# A nanobody against a bacterial MerR family transcriptional regulator

Target, the MerR family regulator: MTQRRLSKAVGIGTASRLTDVEVHTLRYWEDEFGGLLDPIRTEGGQRRYRPEDIDLIERIKGLLRDEMLTIPGARRRLVEEAQAA

Starting nanobody, numbered sequentially rather than by an antibody scheme: QVQLQESGGGLVQPGGSLRLSCAASGSISSDNRMGWYRQTPGNQRELVATISSGGRTFYADSLKGRFTISRENAENTVYLQMNSLKPEDTAIYYCKYRLIREGDGTDDYWGQGTQVTVSS

Folding the sequences together gives this model.
């Protein structure tokens, strides 16, 4: 199994570049998807995105932009997927 | 306010082709996404394909290779080319238009639907 370069946590600027999601949108999604998208905070308050957080951002992007779900619809889908696992 | 007009549906034999069109008018934004969904009685609408104003496409996995979504450069009309049609493709096909707003992303408009019937 190939390990990705994102095996360690990254800052919001790097997460933005990797996902092609703007920094202000990532902050907005953190608010809207609280409890699901919860990046680590350093003692200085800086966001750190683990590989699973990057994967979730990509999933959110697909739900909102590719599938055109509403934010409430995307939250519901993610909760249902987590419960079925 | 956005109005959508679908056309191109009809009756076709298995293996046949149809091309659906959806023309959007009214307060058209330059930053939008359009798509096609379909619905059978008693079921929720399911995604068929979407396309952004920049031309990025997305397809439901089961339909890849048989259906092609496209749009005109003016970005007011979207098309769905449906090939190799099967009876299970029988449904009402709906056009959707999404106005992209900063932070909210949820002003959605639906067409009235066009019937596609695939029957031997």
């Amino acid at each position: 199994m190939t390990q990705r370069r994102l095996s360690k946590a990254v800052g919001i600027g790097t997460a933005s570049r990797l996902t092609d999601v703007e920094v202000h949108t990532l902050r907005y999604w953190e608010d809207e998807f609280g409890g699901l998208l919860d990046p680590i905070r350093t003692e200085g308050g800086q966001r750190r995105y683990r590989p699973e957080d990057i994967d979730l951002i990509e999933r959110i992007k697909g739900l909102l932009r590719d599938e055109m779900l509403t934010i409430p619809g995307a939250r519901r889908r993610l909760v249902e997927e987590a419960q079925a696992a | 306010q956005v109005q959508l007009q679908e056309s191109g549906g009809g009756l076709v034999q298995p293996g046949g082709s149809l091309r659906l069109s959806c023309a959007a008018s009214g307060s058209i934004s330059s930053d939008n996404r359009m798509g096609w969904y379909r619905q059978t009685p008693g079921n929720q609408r399911e995604l068929v394909a979407t396309i952004s104003s920049g031309g990025r496409t997305f397809y439901a996995d089961s339909l890849k290779g048989r259906f092609t979504i496209s749009r005109e450069n003016a970005e007011n009309t979207v098309y769905l080319q449906m090939n190799s049609l099967k009876p299970e493709d029988t449904a009402i096909y709906y056009c959707k238009y999404r106005l992209i707003r900063e932070g909210d992303g949820t002003d959605d408009y639906w067409g009235q639907g066009t019937q596609v019937t695939v029957s031997s």

All structures and changes in binding described here come from computation, and none is measured by experiment.

## Step 1: F58I

In the starting design, the first baseline, F58 of the binder's CDR2 rests against D66 and E67 in a target helix. With F58I, predicted affinity is lower, and the baseline stands. The variant cannot be placed reliably on the target. A branched aliphatic group may be a poor substitute for the flat face of a ring.

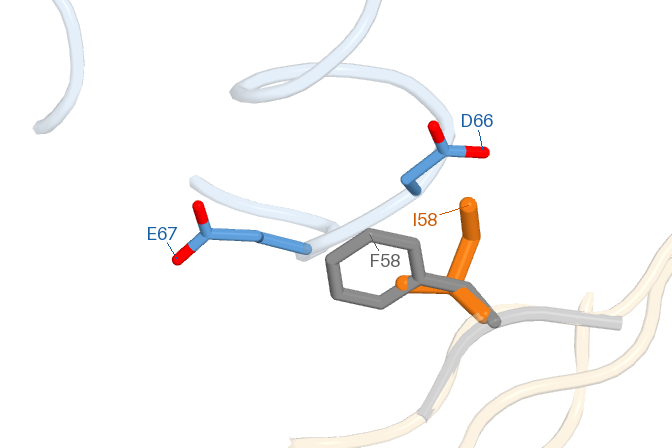
F58I overlaid on the baseline pose near target D66 and E67, with the old side chain gray, the new one orange and target residues blue. These views use one predicted model apiece and draw its polar contacts as dashes; some don't hold up in repeat predictions, and the text doesn't count them.

## Step 2: R33I

R33, in CDR1, lies against target R65 and M68 and donates a hydrogen bond to the R65 backbone. R33I leaves predicted affinity essentially unchanged and is not adopted. Isoleucine gives up the hydrogen bond but still touches both residues, suggesting that nonpolar contact supplies much of this position's value.

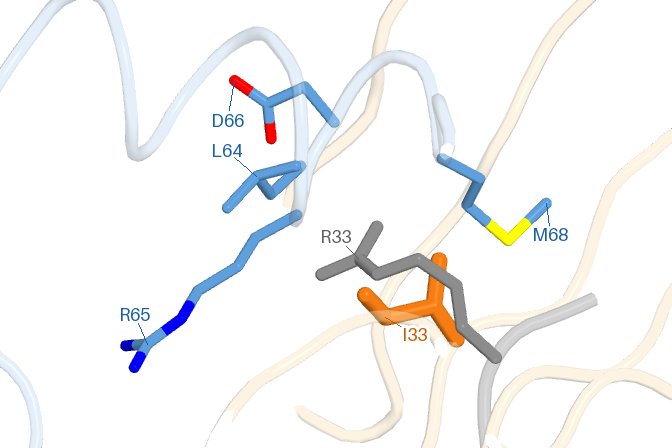
R33I beside target L64, R65, D66 and M68.

## Step 3: R56F

R56 in CDR2 forms a salt bridge with target D66. The calculation disfavors R56F, so arginine stays. No dependable binding geometry emerges. Phenylalanine cannot pair with a carboxylate, and the missing charge is the likely cause.

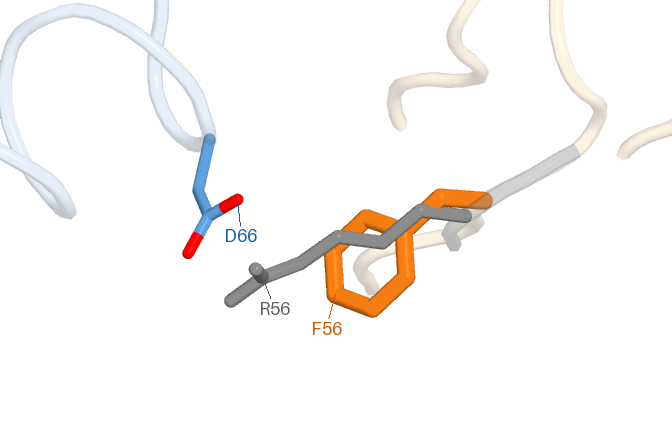
R56F next to target D66.

## Step 4: F58L

F58L replaces the CDR2 ring that lies over target D66 and E67 with leucine. This variant is expected to be a weaker binder and is set aside. Its placement is uncertain, as with isoleucine. Two aliphatic residues of different shape now suggest that hydrophobicity alone is insufficient here.

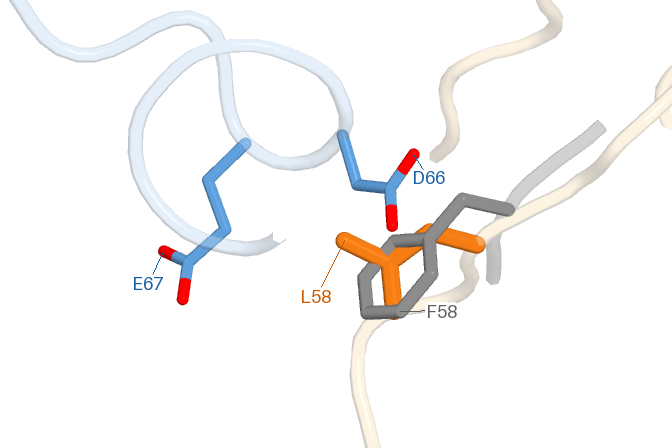
F58L alongside target D66 and E67.

## Step 5: R33F/K96Y

R33 contacts target R65 and M68, while K96 in CDR3 lies against M68 and hydrogen-bonds to its backbone. Predicted affinity is lower for R33F/K96Y, and neither mutation is kept. The complex is too uncertain to yield contacts. Two rigid rings may crowd M68 where flexible chains fit, but their effects cannot be separated.

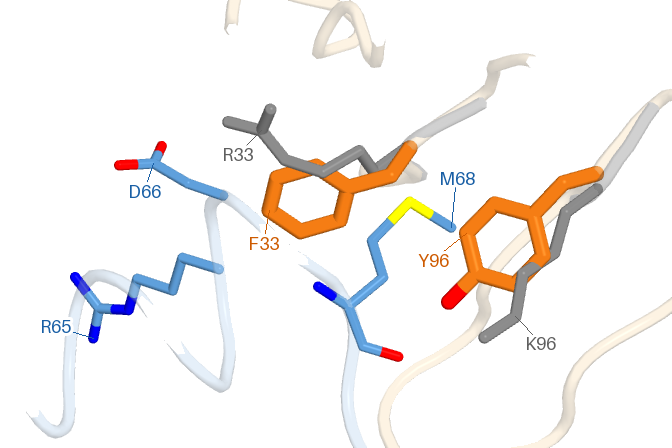
R33F/K96Y overlaid on the baseline pose around target R65, D66 and M68.

## Step 6: R98F/G103P

In CDR3, R98 hydrogen-bonds to the backbones of target L64, M68 and L69 and leans on M68, whereas G103 only grazes target Y28. R98F/G103P is disfavored by the calculation, leaving the baseline in place. No trustworthy pose results. Phenylalanine lacks arginine's hydrogen-bond donors and proline restricts the loop, so either could be responsible.

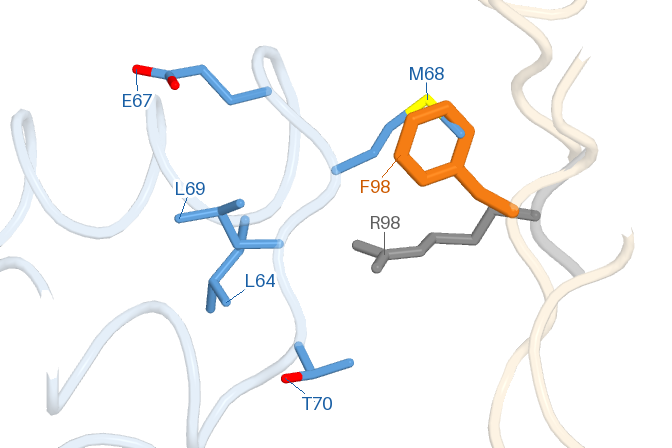
R98F overlaid on the baseline pose among target L64, E67, M68, L69 and T70.

## Step 7: R33M/D104G

R33 sits against target R65 and M68, with its hydrogen bond to the former, and D104 in CDR3 brushes target Y28. Predicted affinity is higher with R33M/D104G, which becomes the baseline.

M33 retains contact with both residues without the hydrogen bond, and G104 lightly touches target H24, T25 and Y28. Methionine may suit the nonpolar parts of R65 and M68, while glycine may let CDR3 settle nearer the H24–Y28 helix. Neither can be credited alone.

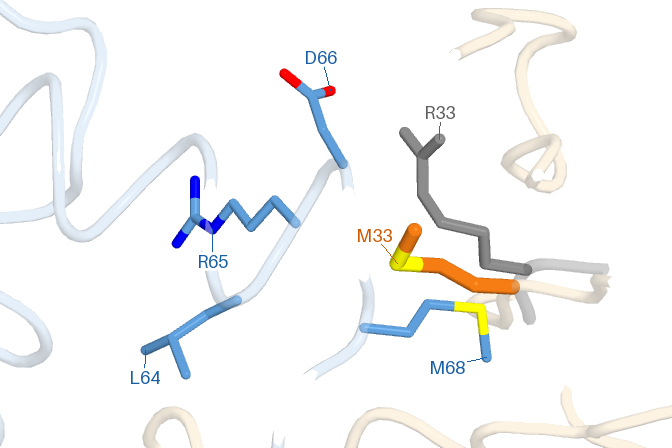
R33M with target L64, R65, D66 and M68.

## Step 8: T106F

T106 in CDR3 makes no lasting contact with the target. T106F is expected to be a stronger binder and is carried forward. The ring reaches target L64, T70 and I71. It probably helps by burying a largely hydrophobic patch that the short threonine leaves uncovered.

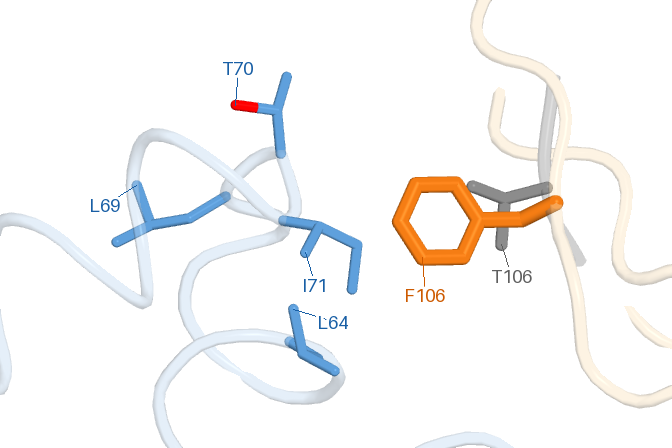
T106F near target L64, L69, T70 and I71.

## Step 9: M33S

M33 lies across target R65 and M68. After M33S, predicted affinity is lower, so methionine remains.

Serine restores a hydrogen bond to the R65 backbone and still meets M68, and binder T50 gains contact with target D66. However, the packing against R65 disappears. Arginine, isoleucine and methionine all provide that packing, which appears to be worth more than the hydrogen bond.

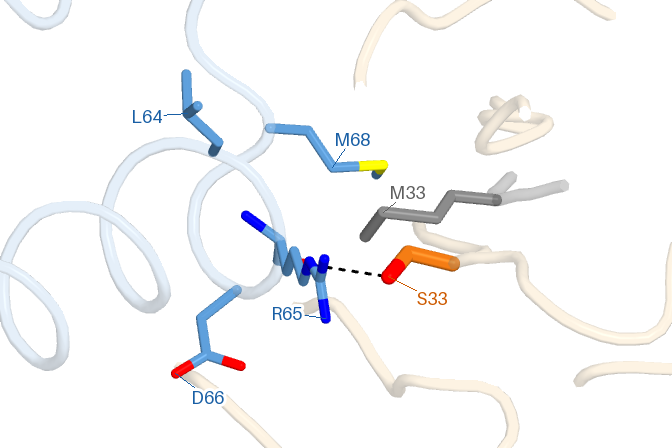
M33S facing target L64, R65, D66 and M68.

## Step 10: R98G

R98G removes the CDR3 side chain that hydrogen-bonds to the backbones of target L64, M68 and L69. The calculation strongly disfavors it, and R98 is retained.

Glycine only skims M68, and the binder shifts. Binder E102 now meets target E22 and the G103 backbone hydrogen-bonds to target W29, but F106 loses target I71. R98 seems to anchor the pose, its guanidinium well suited to backbone carbonyls where a helix gives way to a loop.

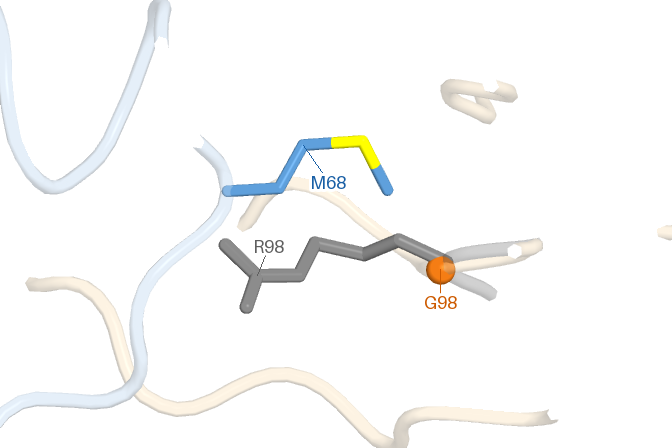
R98G near target M68, with the baseline binder overlaid on the variant's pose.

## Step 11: E102S

E102 in CDR3 has no persistent partner on the target. E102S makes no appreciable difference to predicted affinity, and the baseline is unchanged. Serine finds no partner either, so the position probably faces solvent.

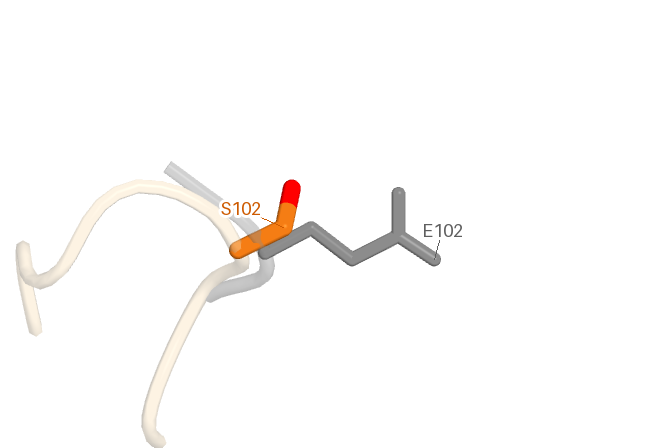
E102S, with no target residue near enough to draw.

## Step 12: G105R

G105 in CDR3 makes only glancing contact with target Y28. G105R is favored by the calculation and joins the baseline. Arginine settles against Y28, and the binder's G103 backbone gains a hydrogen bond to target T25. A long cationic side chain suits an aromatic ring, and this contact may also steady the loop against the helix.

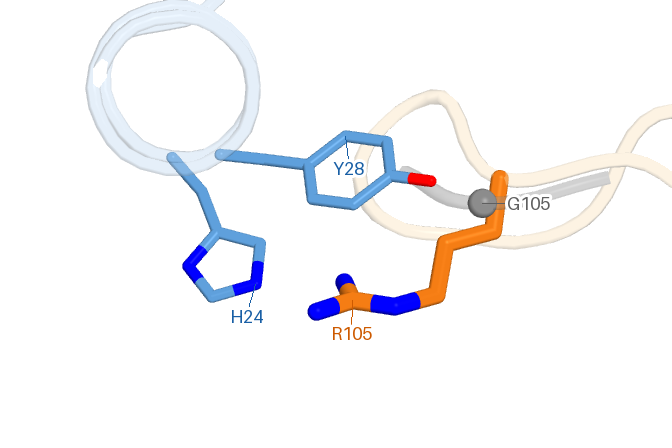
G105R beside target H24 and Y28.

## Step 13: F58Y

F58Y adds a hydroxyl to the CDR2 ring covering target D66 and E67. Predicted affinity is about the same, and phenylalanine stays. Tyrosine preserves both contacts, and binder R56 picks up a hydrogen bond to the target's R65 backbone without evident benefit. Set against isoleucine and leucine, this points to the ring as the useful feature.

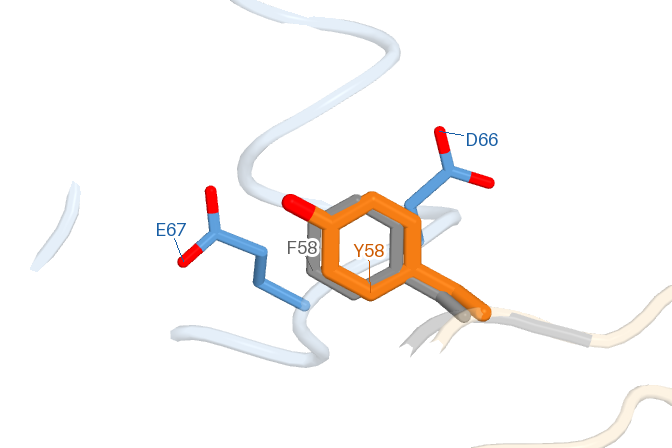
F58Y next to target D66 and E67.

## Step 14: D108N

D108 in CDR3 just reaches target T70. D108N is expected to be a much weaker binder and is discarded. The variant has no well-defined position on the target. So faint a contact does not explain the loss, though the negative charge might help organize the binder's own CDR3.

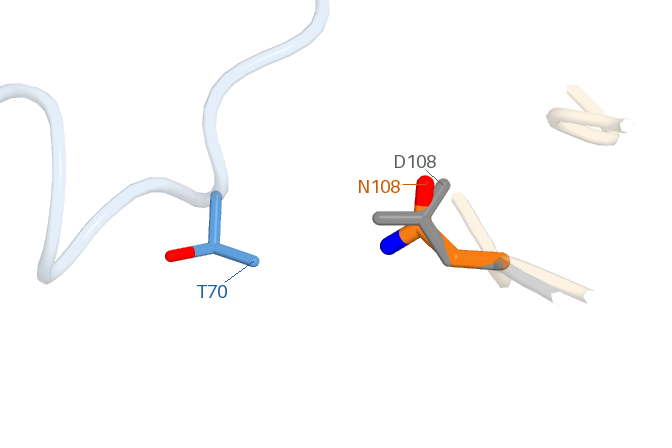
D108N near target T70.

## Step 15: Y97V/R105F

Within CDR3, Y97 grazes target M68 and R105 rests on target Y28. Predicted affinity is far lower for Y97V/R105F, and both mutations are dropped.

V97 makes no consistent target contact, while F105 still lies against Y28. These small differences do not account for the outcome. Y97 may support the loop's shape, or the charge at 105 may matter, but the paired change cannot tell them apart.

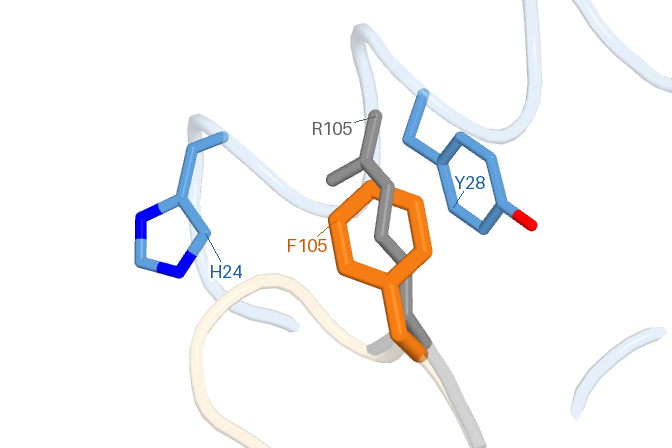
R105F alongside target H24 and Y28.

## Step 16: G35S

G35 in CDR1 lies at the edge of contact with target M68. G35S is heavily disfavored by the calculation, so glycine is kept. No credible pose is found. Glycine may leave room for M68 or for the binder residues around it, a space that even serine would crowd.

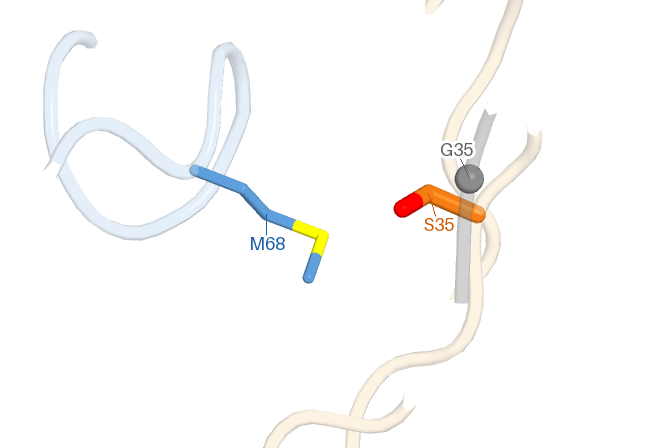
G35S close to target M68.

## Step 17: F58N

F58N puts a small polar amide in place of the CDR2 ring over target D66 and E67. The variant is expected to be a weaker binder, and the baseline holds.

Asparagine touches D66 and hydrogen-bonds to its backbone but does not reach E67, and the binder's framework residue L47 also loses E67. As in step 9, a new hydrogen bond apparently fails to repay lost packing.

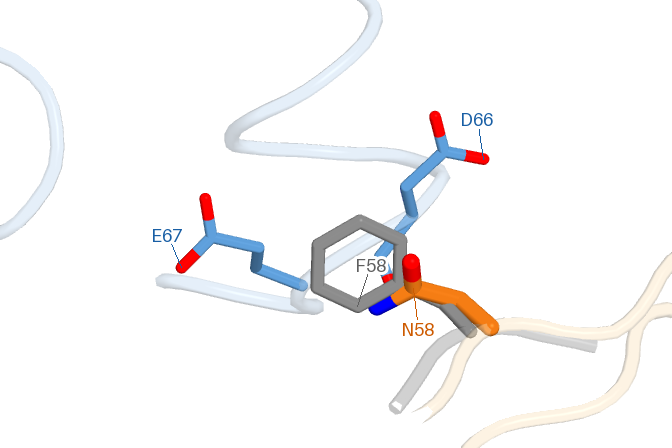
F58N with target D66 and E67.

## The resulting design

The best design carries R33M/D104G/G105R/T106F. Its predicted affinity is much higher than that of the starting nanobody, although the modelled interface is only moderately certain.

Final sequence: QVQLQESGGGLVQPGGSLRLSCAASGSISSDNMMGWYRQTPGNQRELVATISSGGRTFYADSLKGRFTISRENAENTVYLQMNSLKPEDTAIYYCKYRLIREGGRFDDYWGQGTQVTVSS

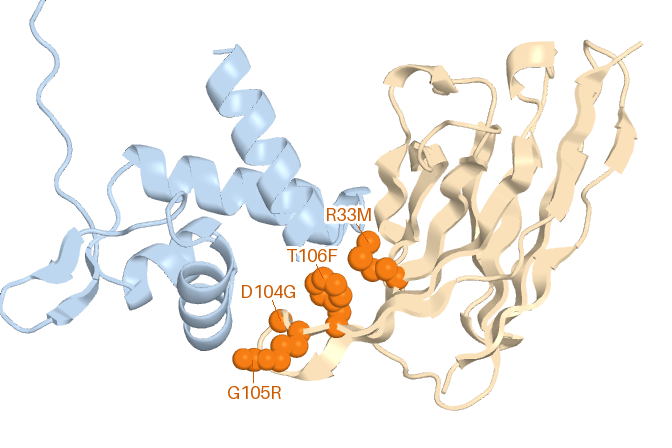
The final complex, with the target pale blue, the binder pale orange and the side chains that differ from the start as orange spheres.

## What the target asks of a binder

The predictions favor a binder that grips target L64–L69, largely through its backbone, and surrounds M68. Binder R98 supplies the central hydrogen bonds. K96, T50 and Y37 add others to the backbones of M68, D66 and E67, respectively, though none of the three is tested alone. Position 56 is best left positively charged opposite target D66. Position 58 calls for an aromatic ring, phenylalanine or tyrosine, and position 33 for enough nonpolar length to touch both R65 and M68, as methionine does.

Beyond this core, the calculation rewards a CDR3 that covers more of the target. In the final model, binder F106 meets target I71, R105 lies against Y28, and the backbones of G103 and G104 hydrogen-bond to T25. Position 102 accepts either glutamate or serine.

The predictions argue against removing R98, replacing R56 with a hydrophobic ring, or trading packing at 33 or 58 for a hydrogen bond. They also caution against enlarging G35, neutralizing D108, or replacing Y97 and R105 together. A residue that hardly meets the target is not necessarily free to change.